Mutating a minibinder against a Helicobacter FeoA-like protein

The target was the ferrous iron transporter FeoA-like domain-containing protein from Helicobacter.

Target sequence: MLFKSTNKDSEQRIKMTLYDCNLGEECKIVRCDTQDNALKDRFISFGIVKDKVCRVVSHSINHLAVAVIIEGTQVALRDSEAKLIIVEPIK

Starting binder sequence: ERDFYIRFFGAKPGSPKEEQIKYVRLAYNEVVDAAEKIGGENSKKDIEYYKSQYEKTMEIINQ

All structures and effects on binding described here were computed by a prediction model, and none was measured in a laboratory.

The first candidate was Ala34Met/Asp46Gln. Ala34, on the binder's second helix, only grazed the target's Ala65 and Ala76, while Asp46, on the third, formed a salt bridge with target Arg42 and lay against target Phe46. The pair was predicted to boost binding greatly and became the working design. Met34 spread over target Ser58 to Ser60, Ala65 to Ala67 and Ala76. Gln46 gave up the salt bridge but added contact with target Val75 and a hydrogen bond to the backbone of Ala76. Both probably fitted the target's strands more closely, though their contributions could not be separated.

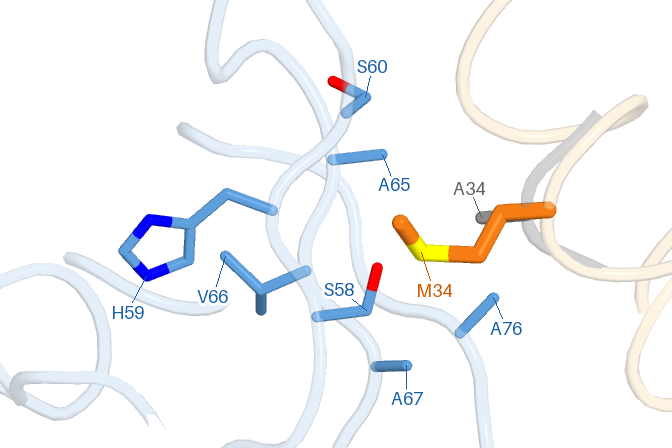
Ala34Met beside target Ser58 to Ser60, Ala65 to Ala67 and Ala76, with the old side chain gray, the new one orange and target residues blue. These views use one predicted model apiece and draw its polar contacts as dashes; the text goes by what most predictions agree on, which may be fewer bonds.

Phe4Asp/Gln46Arg altered a first-helix residue that brushed target Asp36, along with the new glutamine lying against target Phe46, Val75 and Ala76. A large predicted loss followed. Arg46 kept the backbone hydrogen bond and formed a salt bridge with target Glu81, but Asp4 made no lasting contact, and binder Tyr23 and Ala27 lost contacts. Charge repulsion, between Asp4 and target Asp36 or between Arg46 and target Arg42, may have outweighed the new bridge.

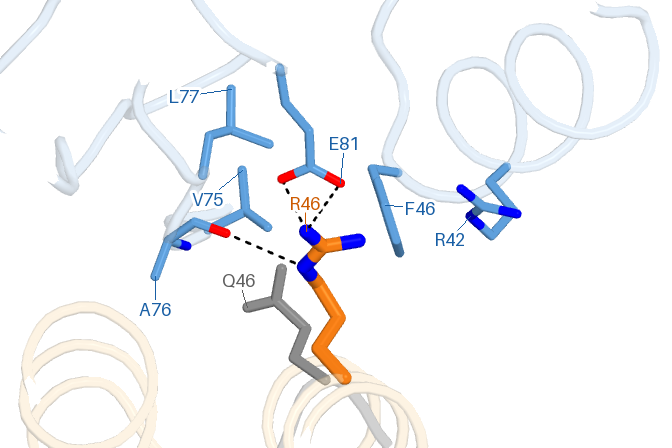
Gln46Arg with target Arg42, Phe46, Val75, Ala76 and Glu81.

Phe4Ser/Glu30His combined the same lightly engaged phenylalanine with a second-helix glutamate that hydrogen-bonded to Ser60 and Asn62 in a target loop, including the backbone of Asn62. Affinity was expected to fall sharply, and the model could not place the binder reliably. Histidine may have been unable to reproduce the carboxylate's hydrogen bonds, although Ser4 could also have been responsible.

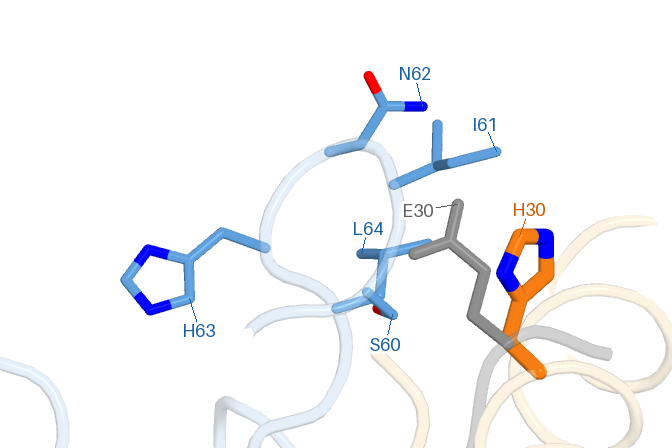
Glu30His beside the target loop from Ser60 to Leu64.

Tyr23Phe removed the hydroxyl from a second-helix residue that touched target Leu64 and hydrogen-bonded to target Asp79. This was predicted to diminish binding. Phe23 held no stable contact, and nearby binder Ala27 drew away from target Leu64 and Arg78. The hydroxyl seemed to help seat this end of the helix in that design.

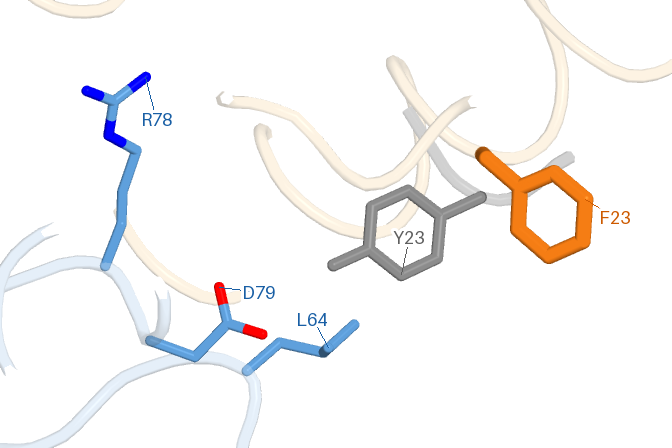
Tyr23Phe with target Leu64, Arg78 and Asp79.

Met34Ala/Ala35Lys/Ile38Tyr changed a stretch of the second helix. Met34 covered its broad patch of strand, Ala35 skimmed target Ala76, and Ile38 rested on target Gln74, Val75 and Ala76. The result was a heavy predicted loss, with no dependable model of the complex. Shortening residue 34 presumably emptied the patch, and the larger lysine and tyrosine may have crowded the surface beside it.

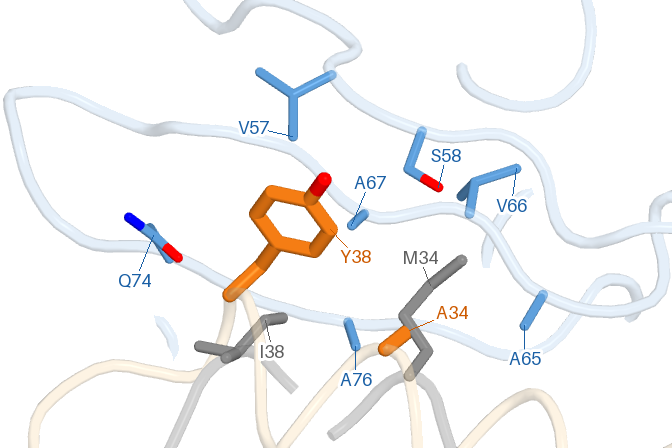
Met34Ala and Ile38Tyr with target Ser58, Ala65 to Ala67, Gln74 and Ala76.

Met34Phe, made alone, put an aromatic ring where methionine lay over target Ser58 to Ser60, Ala65 to Ala67 and Ala76. It was expected to reduce affinity severely, and the binding arrangement was again uncertain. Hydrophobicity was evidently not enough. A flexible, unbranched chain could probably follow this surface of mostly small residues in a way that a rigid ring could not.

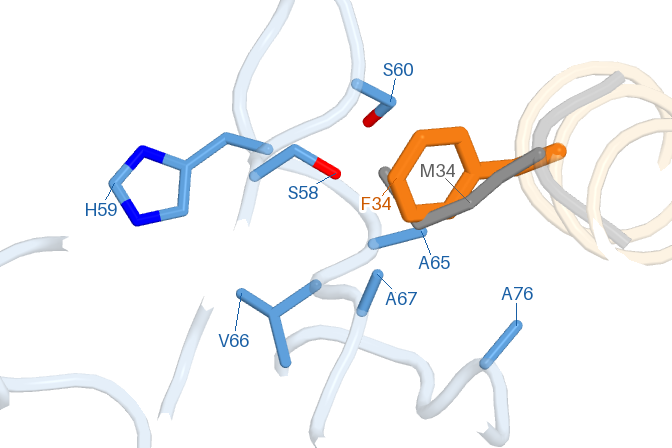
Met34Phe over target Ser58 to Ser60, Ala65 to Ala67 and Ala76.

Phe8Met made the reverse exchange on the first helix, where Phe8 contacted the target's helical residues Leu39, Ser80, Glu81 and Leu84, and its backbone hydrogen-bonded to Ser80. The predicted gain was large, and the candidate became the working design. Met8 kept that bond and traded Leu39 for target Arg78, which binder Phe9 now also touched. The more pliable side chain may have let the helix settle closer to Arg78. The bond from binder Tyr23 to target Asp79 disappeared, so it was apparently dispensable in this arrangement.

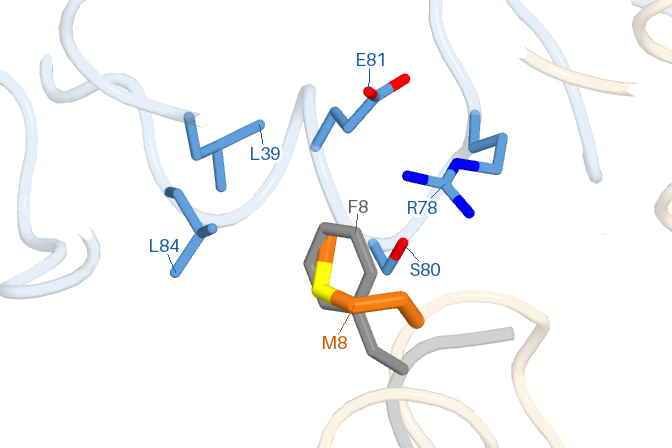
Phe8Met among target Leu39, Arg78, Ser80, Glu81 and Leu84.

Phe9Trp/Leu26Met/Ala27Thr involved Phe9, which lay against target Arg78, and two second-helix residues at target Leu64, with Leu26 in firm contact and Ala27 just within reach. Together the mutations were predicted to diminish binding. Trp9 and Met26 kept the same partners and Thr27 engaged Leu64 and Arg78, but binder Met34 lost target Ser58. The added bulk may have nudged the second helix out of position.

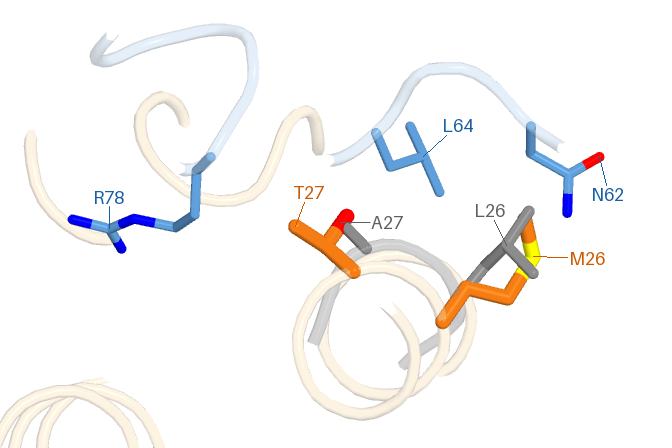
Leu26Met and Ala27Thr near target Asn62, Leu64 and Arg78.

Leu26Lys placed a charge where leucine met target Leu64. Predicted binding was essentially unchanged, and the working design was retained. Lys26 still lay against Leu64, although binder Glu30 lost its hydrogen bond to that residue's backbone. Lysine's hydrocarbon stem probably stood in for leucine while its amino group stayed in solvent.

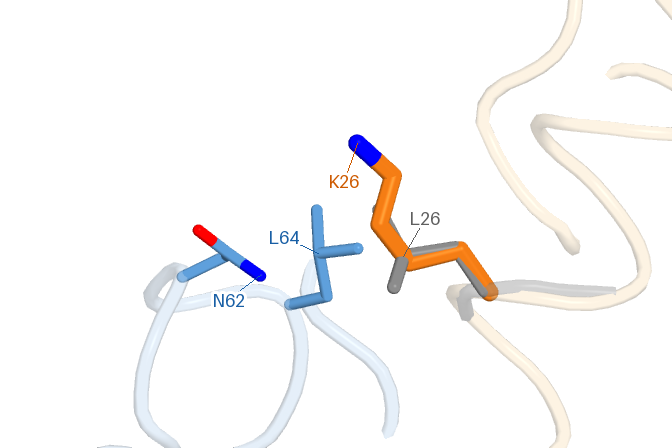
Leu26Lys beside target Asn62 and Leu64.

Glu30Asp/Val31Ala/Tyr49Glu shortened the loop-binding glutamate, trimmed a valine that touched target Ala65 and Ala76 to Arg78, and replaced a third-helix tyrosine lying against target Arg42. Affinity was expected to drop steeply. Asp30 preserved the loop hydrogen bonds and Glu49 formed a salt bridge with Arg42, but Ala31 reached only Arg78, and binder Met8, Leu26 and Gln46 each lost contact area. Lost nonpolar packing was a plausible cause, for which the salt bridge did not compensate.

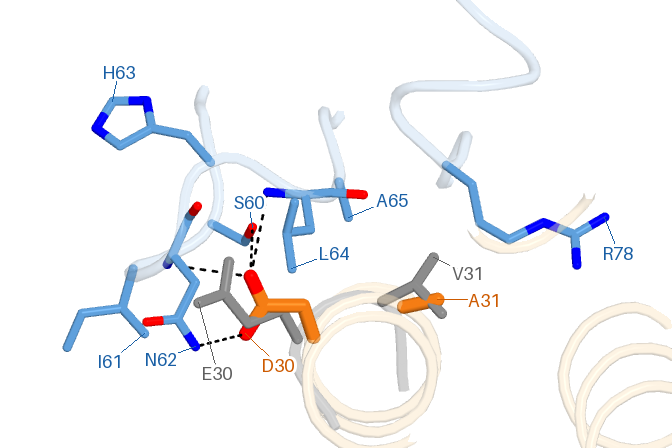
Glu30Asp and Val31Ala with target Ser60 to Ala65 and Arg78.

Tyr49Ala, on its own, removed the ring that rested against target Arg42. It was predicted to diminish binding greatly. Ala49 scarcely reached the arginine, while binder Met8 left target Ser80 and binder Gln46 left target Val75, and new hydrogen bonds elsewhere did not make up the difference. The tyrosine probably offered Arg42 a broad face that helped hold the third helix in place.

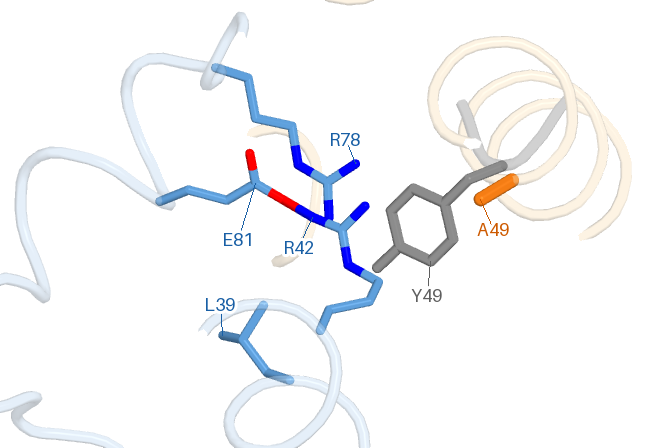
Tyr49Ala with target Leu39, Arg42, Arg78 and Glu81.

Ile38Met/Gln53Leu changed the isoleucine on target Gln74 to Ala76 and a third-helix glutamine in faint contact with target Arg78. This produced a large predicted loss. Both replacements kept the same partners, so the contacts did not explain it. Possibly the compact, branched isoleucine fitted the strand better than a mobile methionine.

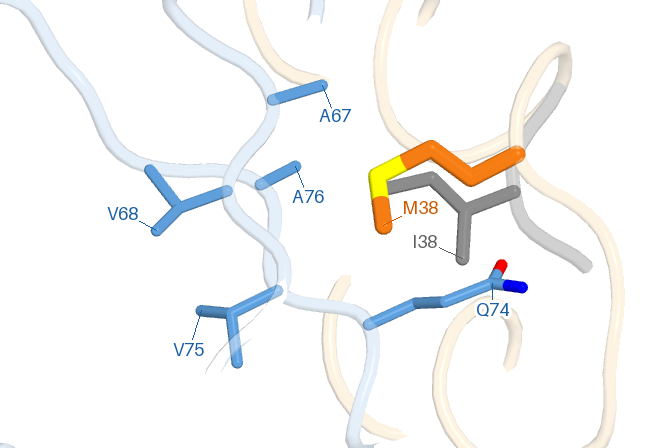
Ile38Met beside target Ala67 and Gln74 to Ala76.

In Ala35Val/Tyr50His, the alanine had only skimmed target Ala76. Tyr50, on the third helix, had hydrogen-bonded to target Arg42, Glu81 and the Ala76 backbone while lying against Arg78 and Glu81. The candidate was expected to reduce affinity. Val35 remained marginal, and His50 kept the backbone bond and gained one to Arg78 but lost the rest. The smaller ring probably could not span the same charged group of residues.

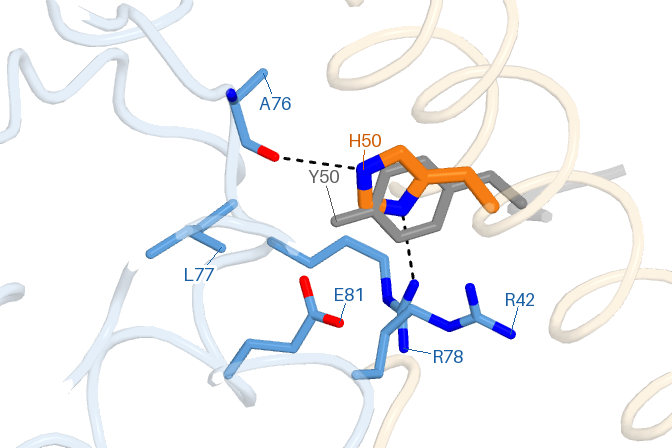
Tyr50His among target Arg42, Ala76, Arg78 and Glu81.

Glu30Thr/Gln46Trp replaced two hydrogen-bonding residues, the glutamate at the target's Ser60 to Leu64 loop and the glutamine at the backbone of target Ala76. Predicted binding fell sharply, and no trustworthy placement emerged. Threonine may have been too short and lacked the charge to hold the loop, or tryptophan too bulky beside target Phe46 and Val75.

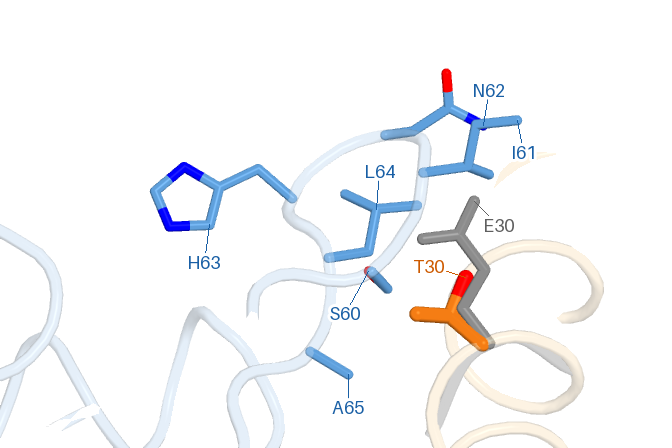
Glu30Thr, laid onto the working design's pose, beside target Ser60 to Ala65.

Leu26Phe/Glu30Asp/Tyr50His revisited the leucine on target Leu64, the glutamate at the adjoining loop and the tyrosine among target Arg42, Arg78 and Glu81. The outcome was a predicted loss. Phe26 extended to target Asn62 and Asp30 again kept the loop hydrogen bonds, but His50 retained only its bond to the backbone of target Ala76. The thinner network at position 50 was a likely contributor, as with the earlier histidine.

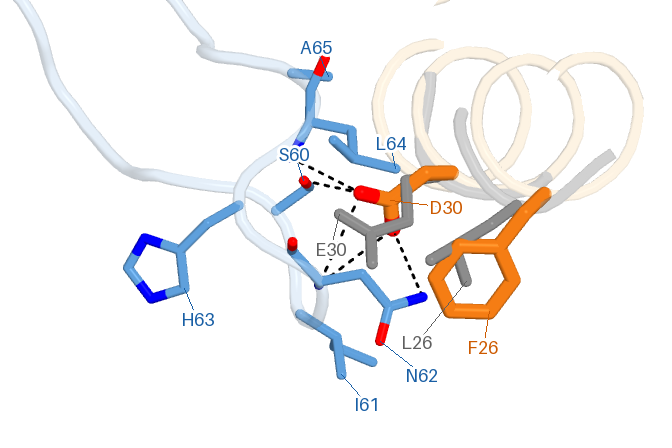
Glu30Asp and Leu26Phe beside target Ser60 to Ala65.

Ala27Phe/Tyr49Phe enlarged the alanine that brushed target Leu64 and took the hydroxyl off the tyrosine at target Arg42. The combination was expected to reduce affinity greatly. Phe49 still met Arg42, and Phe27 pressed against target Leu64 and Arg78. Binder Met34 lost target Ser58, as it had with Thr27, suggesting that bulk at position 27 shifted the helix, although the missing hydroxyl might also have mattered.

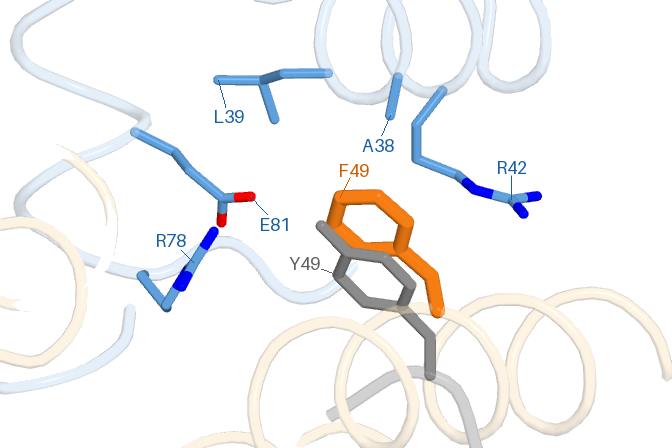
Tyr49Phe with target Leu39, Arg42, Arg78 and Glu81.

Tyr49Met/Gln53Phe altered the same tyrosine at target Arg42 and, one turn along, the glutamine at the fringe of target Arg78. A large predicted loss resulted. Met49 stayed against Arg42 and Phe53 only grazed both arginines, so the contacts offered little explanation. Every replacement of Tyr49 had now accompanied a large predicted loss, hinting that merely touching Arg42 was insufficient.

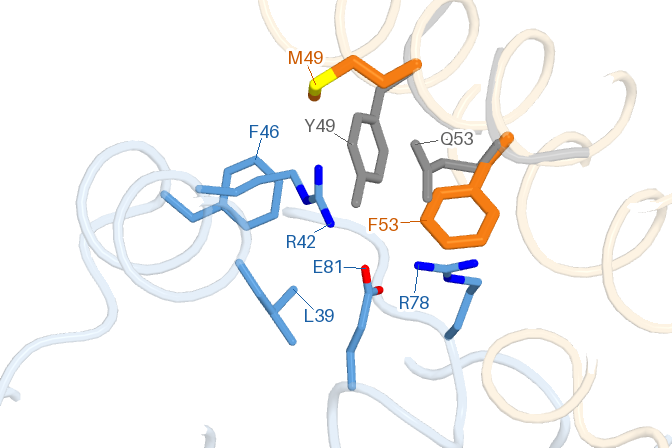
Tyr49Met and Gln53Phe with target Leu39, Arg42, Phe46, Arg78 and Glu81.

Leu26Lys/Ala27Ser/Gln53Leu changed the leucine on target Leu64, the alanine just reaching Leu64 and the glutamine just reaching target Arg78. It was predicted to boost binding and became the working design. Lys26 kept Leu64, Ser27 lightly touched Leu64 and Arg78, and Leu53 stayed peripheral, while the backbone of binder Met8 gained a hydrogen bond to Arg78. These small differences did not clearly explain the gain. Lys26 had been neutral alone and Leu53 had appeared in a losing pair, so no single mutation could be credited, but suspicion for that earlier loss now leaned toward Ile38Met.

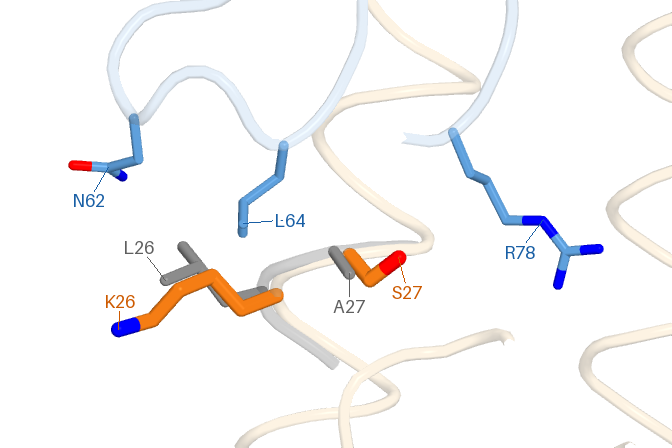
Leu26Lys and Ala27Ser near target Asn62, Leu64 and Arg78.

This design was the best overall, carrying Phe8Met/Leu26Lys/Ala27Ser/Ala34Met/Asp46Gln/Gln53Leu. Its interface was modelled with confidence, and it showed a large predicted gain over the starting binder.

Final binder sequence: ERDFYIRMFGAKPGSPKEEQIKYVRKSYNEVVDMAEKIGGENSKKQIEYYKSLYEKTMEIINQ

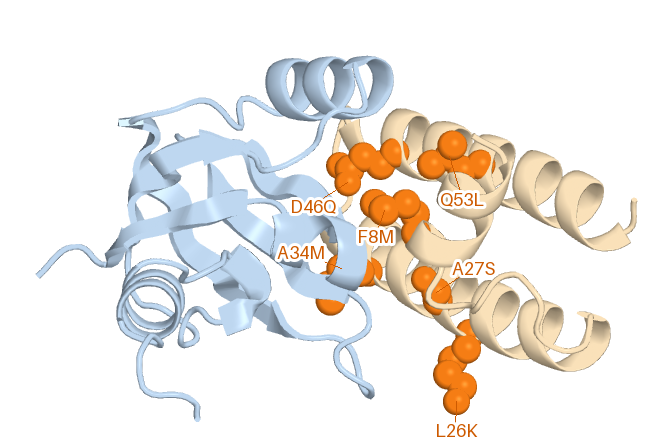
The whole final complex, with the target pale blue, the binder pale orange and the side chains that differ from the start as orange spheres.

The predictions favored a binder that covered the target's strands with closely fitting nonpolar side chains: flexible methionine at binder position 34, flanked by Val31 and Ile38. They also favored methionine over phenylalanine at position 8, beside target Ser80 and Glu81. Around this core, the preferred designs had a carboxylate at position 30 for the target's Ser60 to Leu64 loop, glutamine at 46 for the backbone of target Ala76, and tyrosines at 49 and 50 for target Arg42, Arg78 and Glu81. Position 26 accepted either leucine or lysine, while position 27 fared best when small.

The clearest things to avoid, each tested alone, were phenylalanine at binder position 34, alanine at 49 and, before Met8 was introduced, phenylalanine at 23. Evidence from combined mutations also argued against bulk at 27, histidine at 50 and replacing Phe4. New salt bridges did not rescue the candidates that formed them, and the predictions more often rewarded side chains whose shape suited the surface while leaving the surrounding hydrogen bonds in place.